# Exploring a minibinder interface with haloacid dehalogenase

The target is a haloacid dehalogenase from Thermofilaceae.

Target sequence: MQDLKSLVESVKMFSFDIDGTIIDSYSYMRDVIEILLLYLGVPPGMLQPVSNMAVEAWYEREKNATMDYSRMYDLLIESAEKNGITLIGKREEFNELLLEARVKASQTLPCAVRVLRQLKAIGKIVVTVSGGDGVPGMKRKRIELGGLSKFFDLIAVVPEDYPSRIEALARLASQYGLSYNEVAHIDDRAEYVNSIAEAGFKAVLVKTGMLNTSIPLRDDIIVLDNLCILYETLVGKEQAAKEKP

Starting minibinder: MKKIFLKFFEEVILKILKHAKSRKEAKEILEEAFKRFDKIFSKYDESIDLPKVNEKFLNEFLKKV

Predicted complex (target, then binder):
Amino acid sequence: MQDLKSLVESVKMFSFDIDGTIIDSYSYMRDVIEILLLYLGVPPGMLQPVSNMAVEAWYEREKNATMDYSRMYDLLIESAEKNGITLIGKREEFNELLLEARVKASQTLPCAVRVLRQLKAIGKIVVTVSGGDGVPGMKRKRIELGGLSKFFDLIAVVPEDYPSRIEALARLASQYGLSYNEVAHIDDRAEYVNSIAEAGFKAVLVKTGMLNTSIPLRDDIIVLDNLCILYETLVGKEQAAKEKP
Amino acid sequence: MKKIFLKFFEEVILKILKHAKSRKEAKEILEEAFKRFDKIFSKYDESIDLPKVNEKFLNEFLKKV
């Protein structure tokens, strides 16, 4: 089993997921859903029963990595209809509000920016490989409007740019002349780190996002509570302790 | 960050208030939206002064709708 320090020394390309790894994309979603329900015309007195149903459905899809944000409009409409409320709204206007709410409610997770900057400063290649939101171009817009583009040498969104995470990593490795074991992917989802490690890349799980404890991890996955542990490995505990997360 | 949230807040609230059928409902909608924005902001290092939904605020805000 490789430890984190030896991984950093051997890896030349670091690939990061976005949601739950670099930014907190989940903790605000009940409040965003409730704001969007108000936008769609849910009366204030019915907000809790409709939102409870919608949030439960959203959470189950996110937990299982099956949430498609092009269907968030339908999810909210259906939740309202099951509670006797017919809503009126336009899907495209709704999707614009959803994009804007998610961008503006997001914050970078502890040490995420510091890790990205430090990796670039020591000469590593830093890329993102992340799943699309289901609405064409929405994930890329979120990365750009969130001010994250400057931290990455390349931005890849699957399936928009490449058919899969593994294909994206393989193509990026080839582009930079790297073997698979010189590429590490950091993600909050057990299913992705498992499959990426099975394909021959290094993989690291961070516990800052949507954890699904029903999925056992491979023995070769390094697990971090958050990216501050990676930052400490990059700069040393003494230096990391002097800096705010 | 406060400035960005305040612009977003106003834009979303103005769209939400298009559904209000009475001044009372407009006030209720504003109060519910403010609760959600307050919860979202509570995760920041800085306090955020959300306006009170009183008669003066409601009068001024509804002129924008």

Every structure and outcome here is computed, and none comes from a binding measurement.

## Around target Y39 and P44

What does I29V do in the binder's second helix?

Prediction: The ranking is essentially unchanged. Valine is a carbon shorter than isoleucine but still meets target P44. The starting design remains the parent sequence, the best so far and the basis for the next mutant.

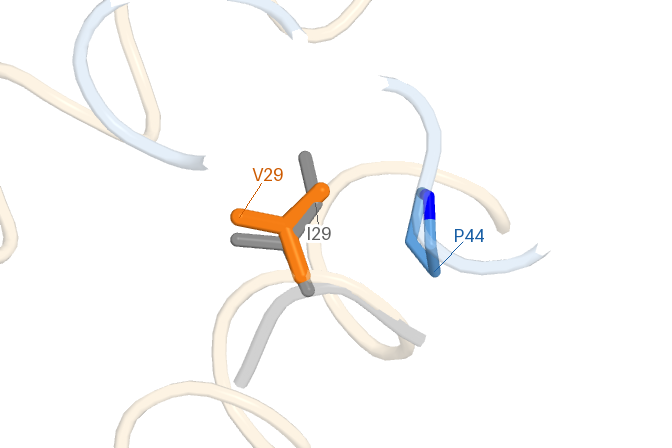
I29V beside target P44, with the old side chain gray, the new one orange and target residues blue. Here and below, any dashes link polar atoms that lie close in one sampled model; the text goes by what most predictions agree on, which may be fewer bonds.

How does H19R fare in the first helix?

Prediction: The mutant ranks better and becomes the parent sequence. Histidine lies against target Y39, L40 and G41 and hydrogen-bonds to the Y39 backbone. Arginine keeps that bond while trading the other contacts for target I88, so its longer reach may be what helps. Binder F8 also picks up target L97.

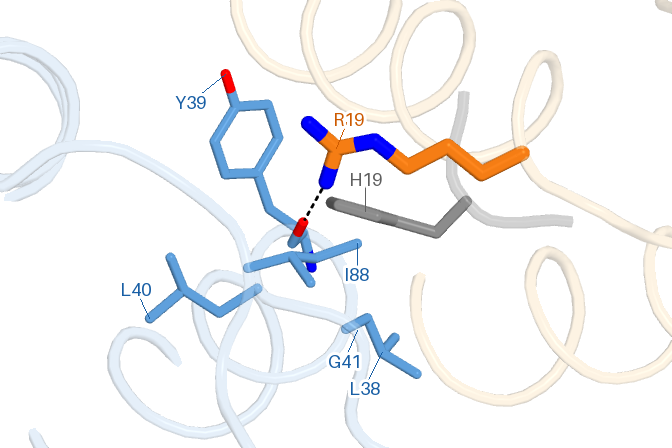
H19R with target L38, Y39, L40, G41 and I88.

What happens with E32M in the second helix?

Prediction: The substitution is predicted to impair binding and is dropped. Glutamate touches target L47, while methionine also reaches L38 and P44. These added hydrophobic contacts do not explain the decline.

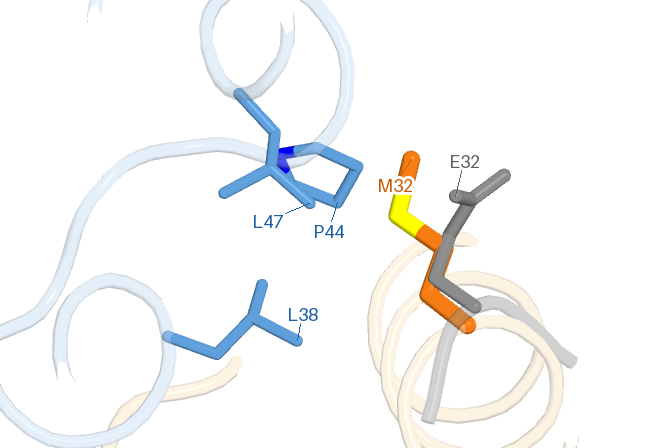
E32M near target L38, P44 and L47.

## Facing target I35 and K104

What is the effect of F37M, also in the second helix?

Prediction: The modelled interface improves greatly, and M37 is carried forward. Phenylalanine rests against target I35, which methionine only grazes, and binder Y44 gains contact with target D24. A flexible chain may fit more easily than a rigid ring, though the contacts alone do not account for so large a gain.

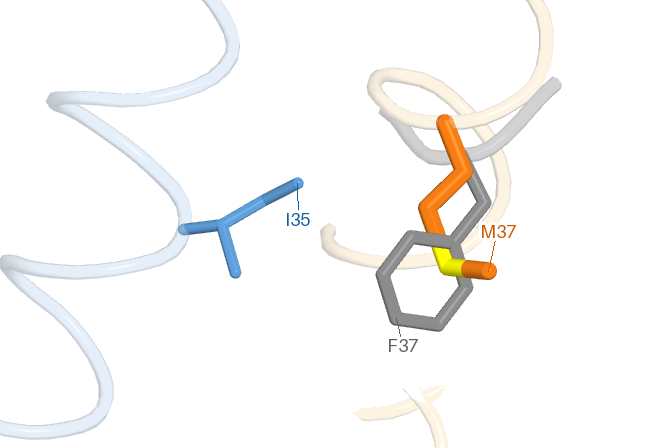
F37M beside target I35.

How does the neighbouring substitution R36N compare?

Prediction: It ranks far worse, so arginine stays. Binder R36 lies along target D31, E34 and I35 and forms a salt bridge with E34. Short, neutral asparagine probably cannot serve this acidic patch, but the mutant's placement is too uncertain for its contacts to be read.

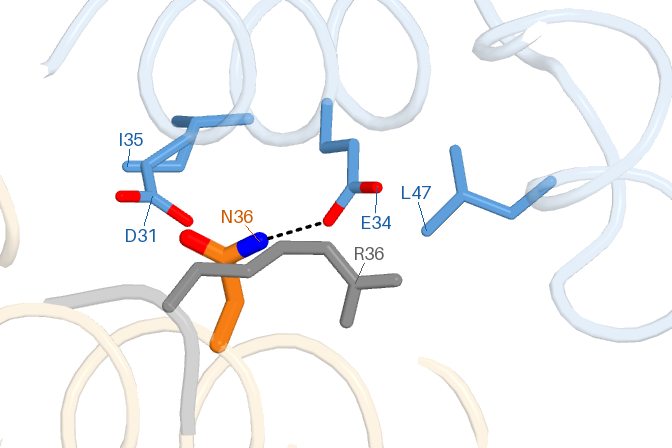
R36N with target D31, E34, I35 and L47.

What follows from F8D in the first helix?

Prediction: The predicted effect is negative, and F8 is retained. Its ring spans target L97, E100, A101 and K104, whereas aspartate merely brushes K104. Nearby contacts rearrange, with binder F5 losing target K104 and binder F9 and F41 gaining it. Losing the ring's broad nonpolar surface is a likely cost.

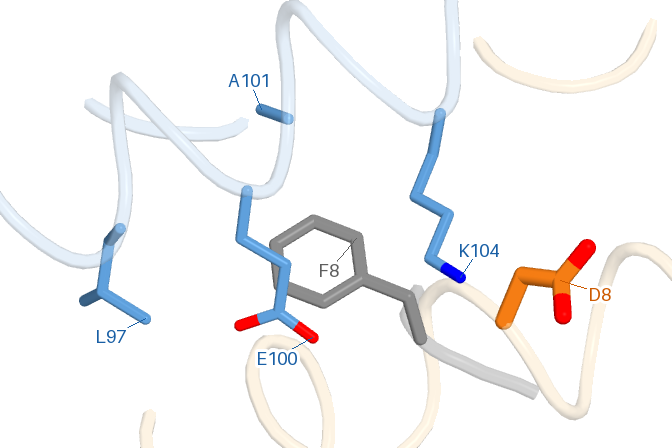
F8D among target L97, E100, A101 and K104.

What about R36K, which keeps a positive charge on the second helix?

Prediction: This is predicted to diminish binding sharply and is not kept. Like arginine, lysine contacts target D31, E34 and I35 and forms the E34 salt bridge, although binder I29 loses target L38. Such similar contacts leave the size of the drop unexplained. Arginine's flat guanidinium group may offer a geometry that lysine lacks.

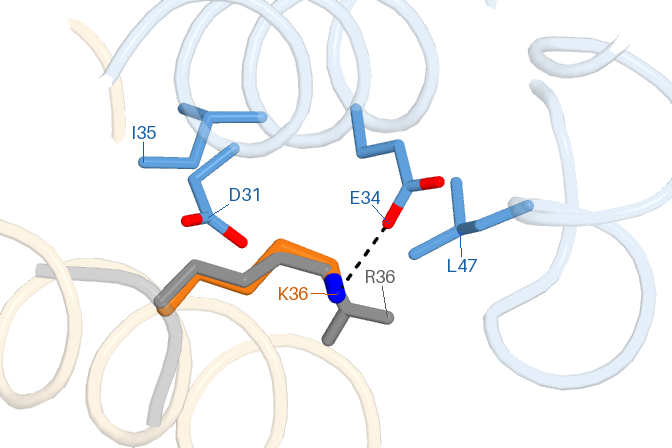
R36K with target D31, E34, I35 and L47.

Where does V12M, in the first helix, rank?

Prediction: It ranks worse, leaving valine in place. Valine touches target Y39, and methionine extends to target I35 and L36 as well. The longer chain may crowd this site, but the contacts show no clear cause.

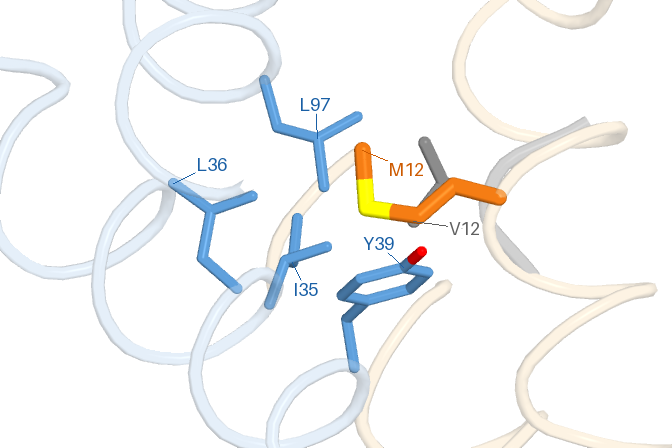
V12M near target I35, L36, Y39 and L97.

## The binder's periphery and the target's acidic patch

What do I4D in the first helix and E25D in the second do together?

Prediction: The pair is predicted to boost binding, and both enter the parent sequence. Binder residue 4 touches target K104 before and after, and aspartate may complement that lysine's charge. Binder residue 25 has no consistent target contact in either form. Neither substitution is tested alone, so neither can take the credit.

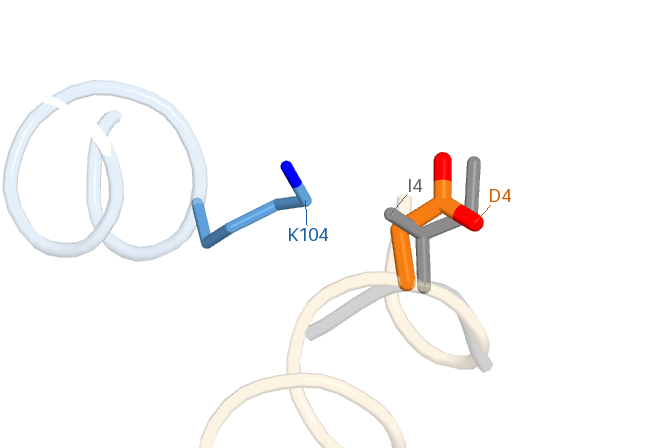
I4D beside target K104.

How does the binder respond to R19K combined with R36S?

Prediction: The modelled interface deteriorates markedly, and both arginines stay. Binder K19 keeps the hydrogen bond to the target Y39 backbone but loses I88. Binder S36 still meets target D31 and I35, with a hydrogen bond to E34 replacing the salt bridge. Earlier mutants make position 36 a plausible cause, though either substitution could contribute.

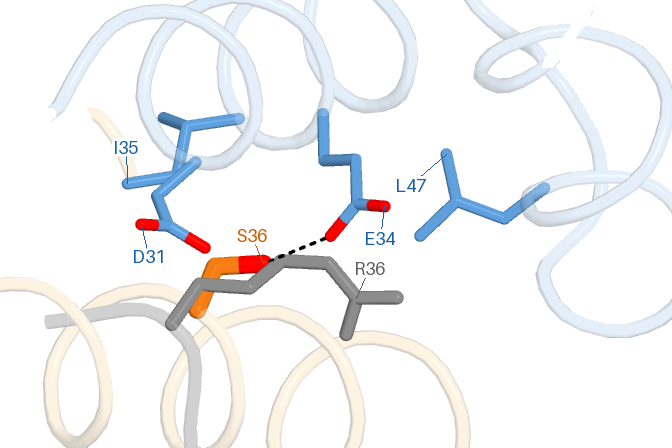
R36S with target D31, E34, I35 and L47.

What does R36L do on its own?

Prediction: The mutant ranks far worse and is set aside. Leucine touches target E34 but cannot pair with its charge, and it gives up arginine's contacts with D31 and I35. Binder K43 switches its salt bridge from target D24 to D31. A purely nonpolar side chain seems poorly matched to these carboxylates.

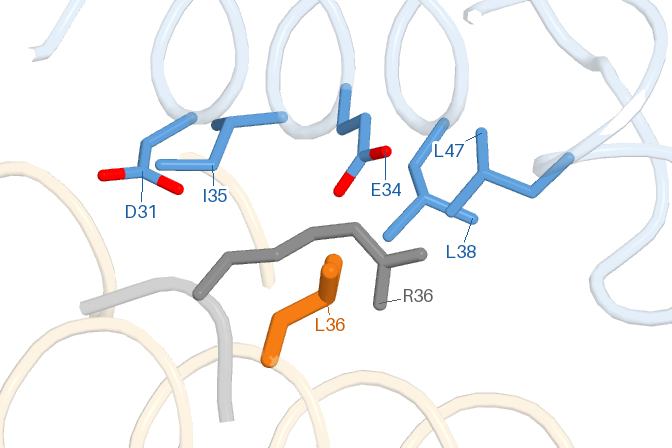
R36L with target D31, E34, I35, L38 and L47.

## Along the binder's second helix

What comes of F41M?

Prediction: The predicted effect is about neutral, and the parent sequence stands. Phenylalanine sits against target Q107, which methionine scarcely reaches, and binder K43 loses its salt bridge to target D24. Neither interaction appears decisive here.

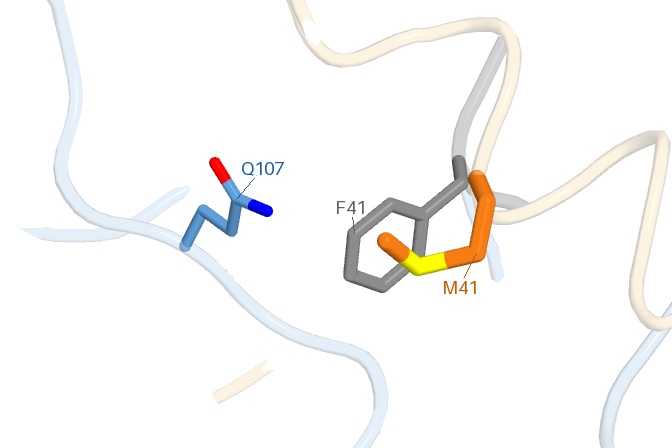
F41M beside target Q107.

How does I40W fare one residue earlier?

Prediction: It is predicted to impair binding severely, so I40 remains. Isoleucine fits against target Y28, D31 and A105, while tryptophan keeps Y28 and A105 but loses D31. Binder R19, I29 and K39 also lose target I88, P44 and D31, respectively. The bulky ring may disturb the fit well beyond its own site.

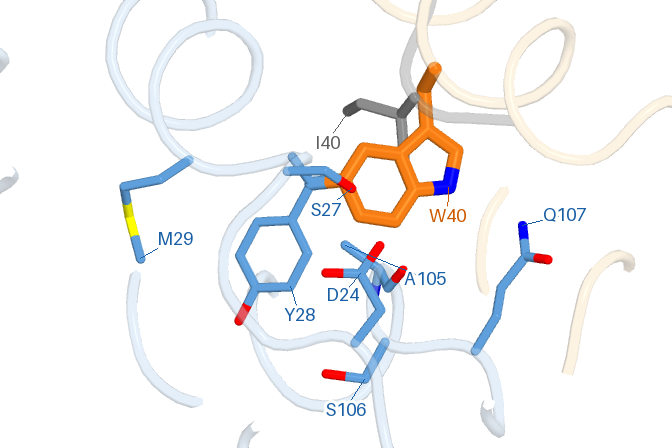
I40W amid target residues including Y28, A105 and Q107.

What is the outcome of A33K?

Prediction: The predicted effect is strongly negative, and alanine is kept. Alanine only skims target I35 and L38. Lysine contacts target D31, E34 and I35 and forms salt bridges with both acids, but the binder shifts, losing contacts at target K104, A101 and P44. Making room for the long chain apparently costs more than the charge pairs return.

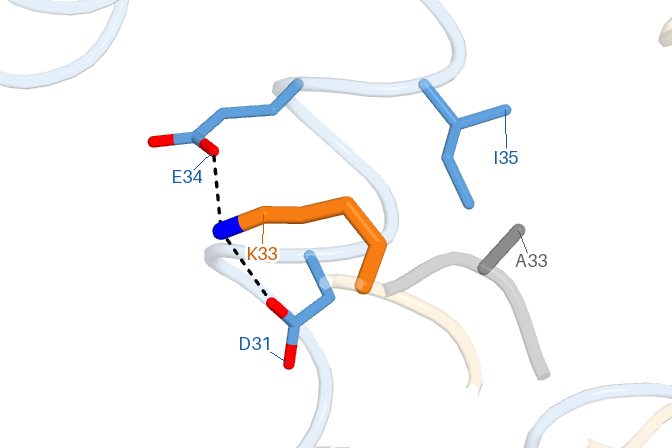
A33K with target D31, E34 and I35, the old binder laid onto the new pose.

What happens when E28I accompanies R36M?

Prediction: The pair ranks far worse, and neither is adopted. Binder residue 28 touches target P44 either way. Binder M36 keeps target E34 and I35 and adds L47, but lacks arginine's D31 contact and E34 salt bridge. The binder also moves, separating its I40 from target A105. Losing R36 is a plausible cause, although the effect of E28I is not isolated.

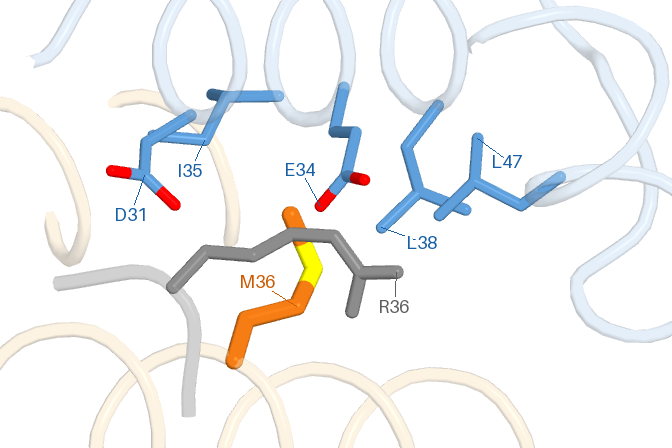
R36M with target D31, E34, I35, L38 and L47.

How does I40G compare with the parent sequence?

Prediction: The modelled interface deteriorates greatly, and the mutant is discarded. Glycine loses isoleucine's contacts with target Y28 and A105 and hardly meets D31, and the binder settles in a different position. Glycine may both leave a gap and loosen the helix. Taken with I40W, this suggests a site suited to an intermediate size.

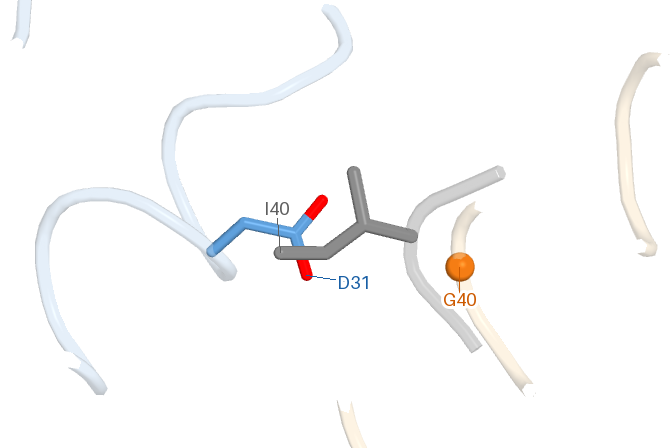
I40G beside target D31, the old binder laid onto the new pose.

What do R36K and Y44I do in combination?

Prediction: They are predicted to diminish binding substantially, and neither is kept. Binder K36 again reproduces arginine's contacts. Binder I44 retains target Q107 but loses tyrosine's contact and hydrogen bond with D24, while binder K43 moves its salt bridge from target D24 to D31. R36K alone already ranks far worse, so the cost of Y44I, if any, is unknown.

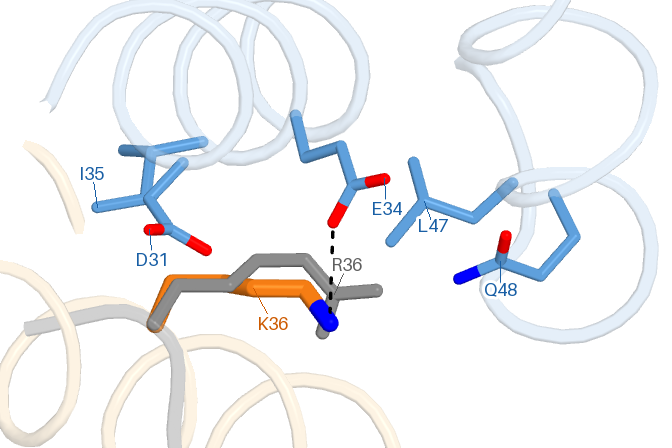
R36K with target D31, E34, I35, L47 and Q48.

## The whole interface

The best design carries I4D, H19R, E25D and F37M. It ranks far better than the start, and its interface is predicted with confidence.

Best sequence: MKKDFLKFFEEVILKILKRAKSRKDAKEILEEAFKRMDKIFSKYDESIDLPKVNEKFLNEFLKKV

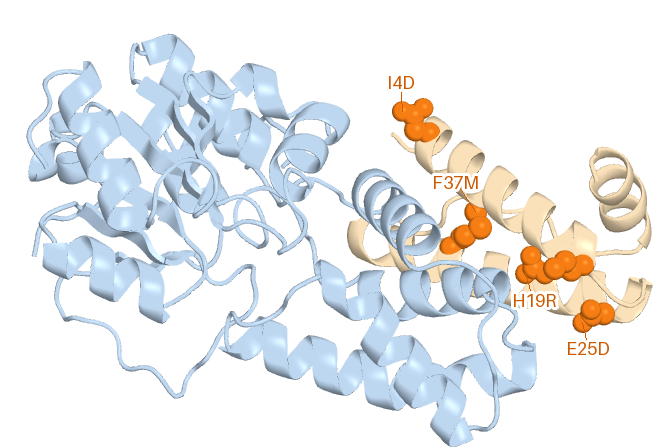
The final complex, with the target pale blue, the binder pale orange and side chains that differ from the start as orange spheres.

On the binder's first helix, the predictions favor an aromatic F8 across target L97, E100, A101 and K104, and a compact V12 against target Y39. They prefer arginine to histidine at binder position 19, where it bonds to the target Y39 backbone and reaches I88. Aspartates at binder positions 4 and 25 are supported only as a pair.

On the second helix, the clearest preference is for R36 facing target D31, E34 and I35. Every mutant that replaces it ranks far worse, even with lysine. The predictions also favor a small A33, a flexible M37 and a medium-sized, hydrophobic I40, while tolerating valine at binder position 29 and methionine at 41.

They disfavor aspartate at binder position 8, either extreme of size at 40, methionine at 12 or 32, and lysine at 33. Those last three substitutions all add local contacts yet rank worse, so this target appears to reward side chains that fit the existing arrangement over those that simply touch more of its surface.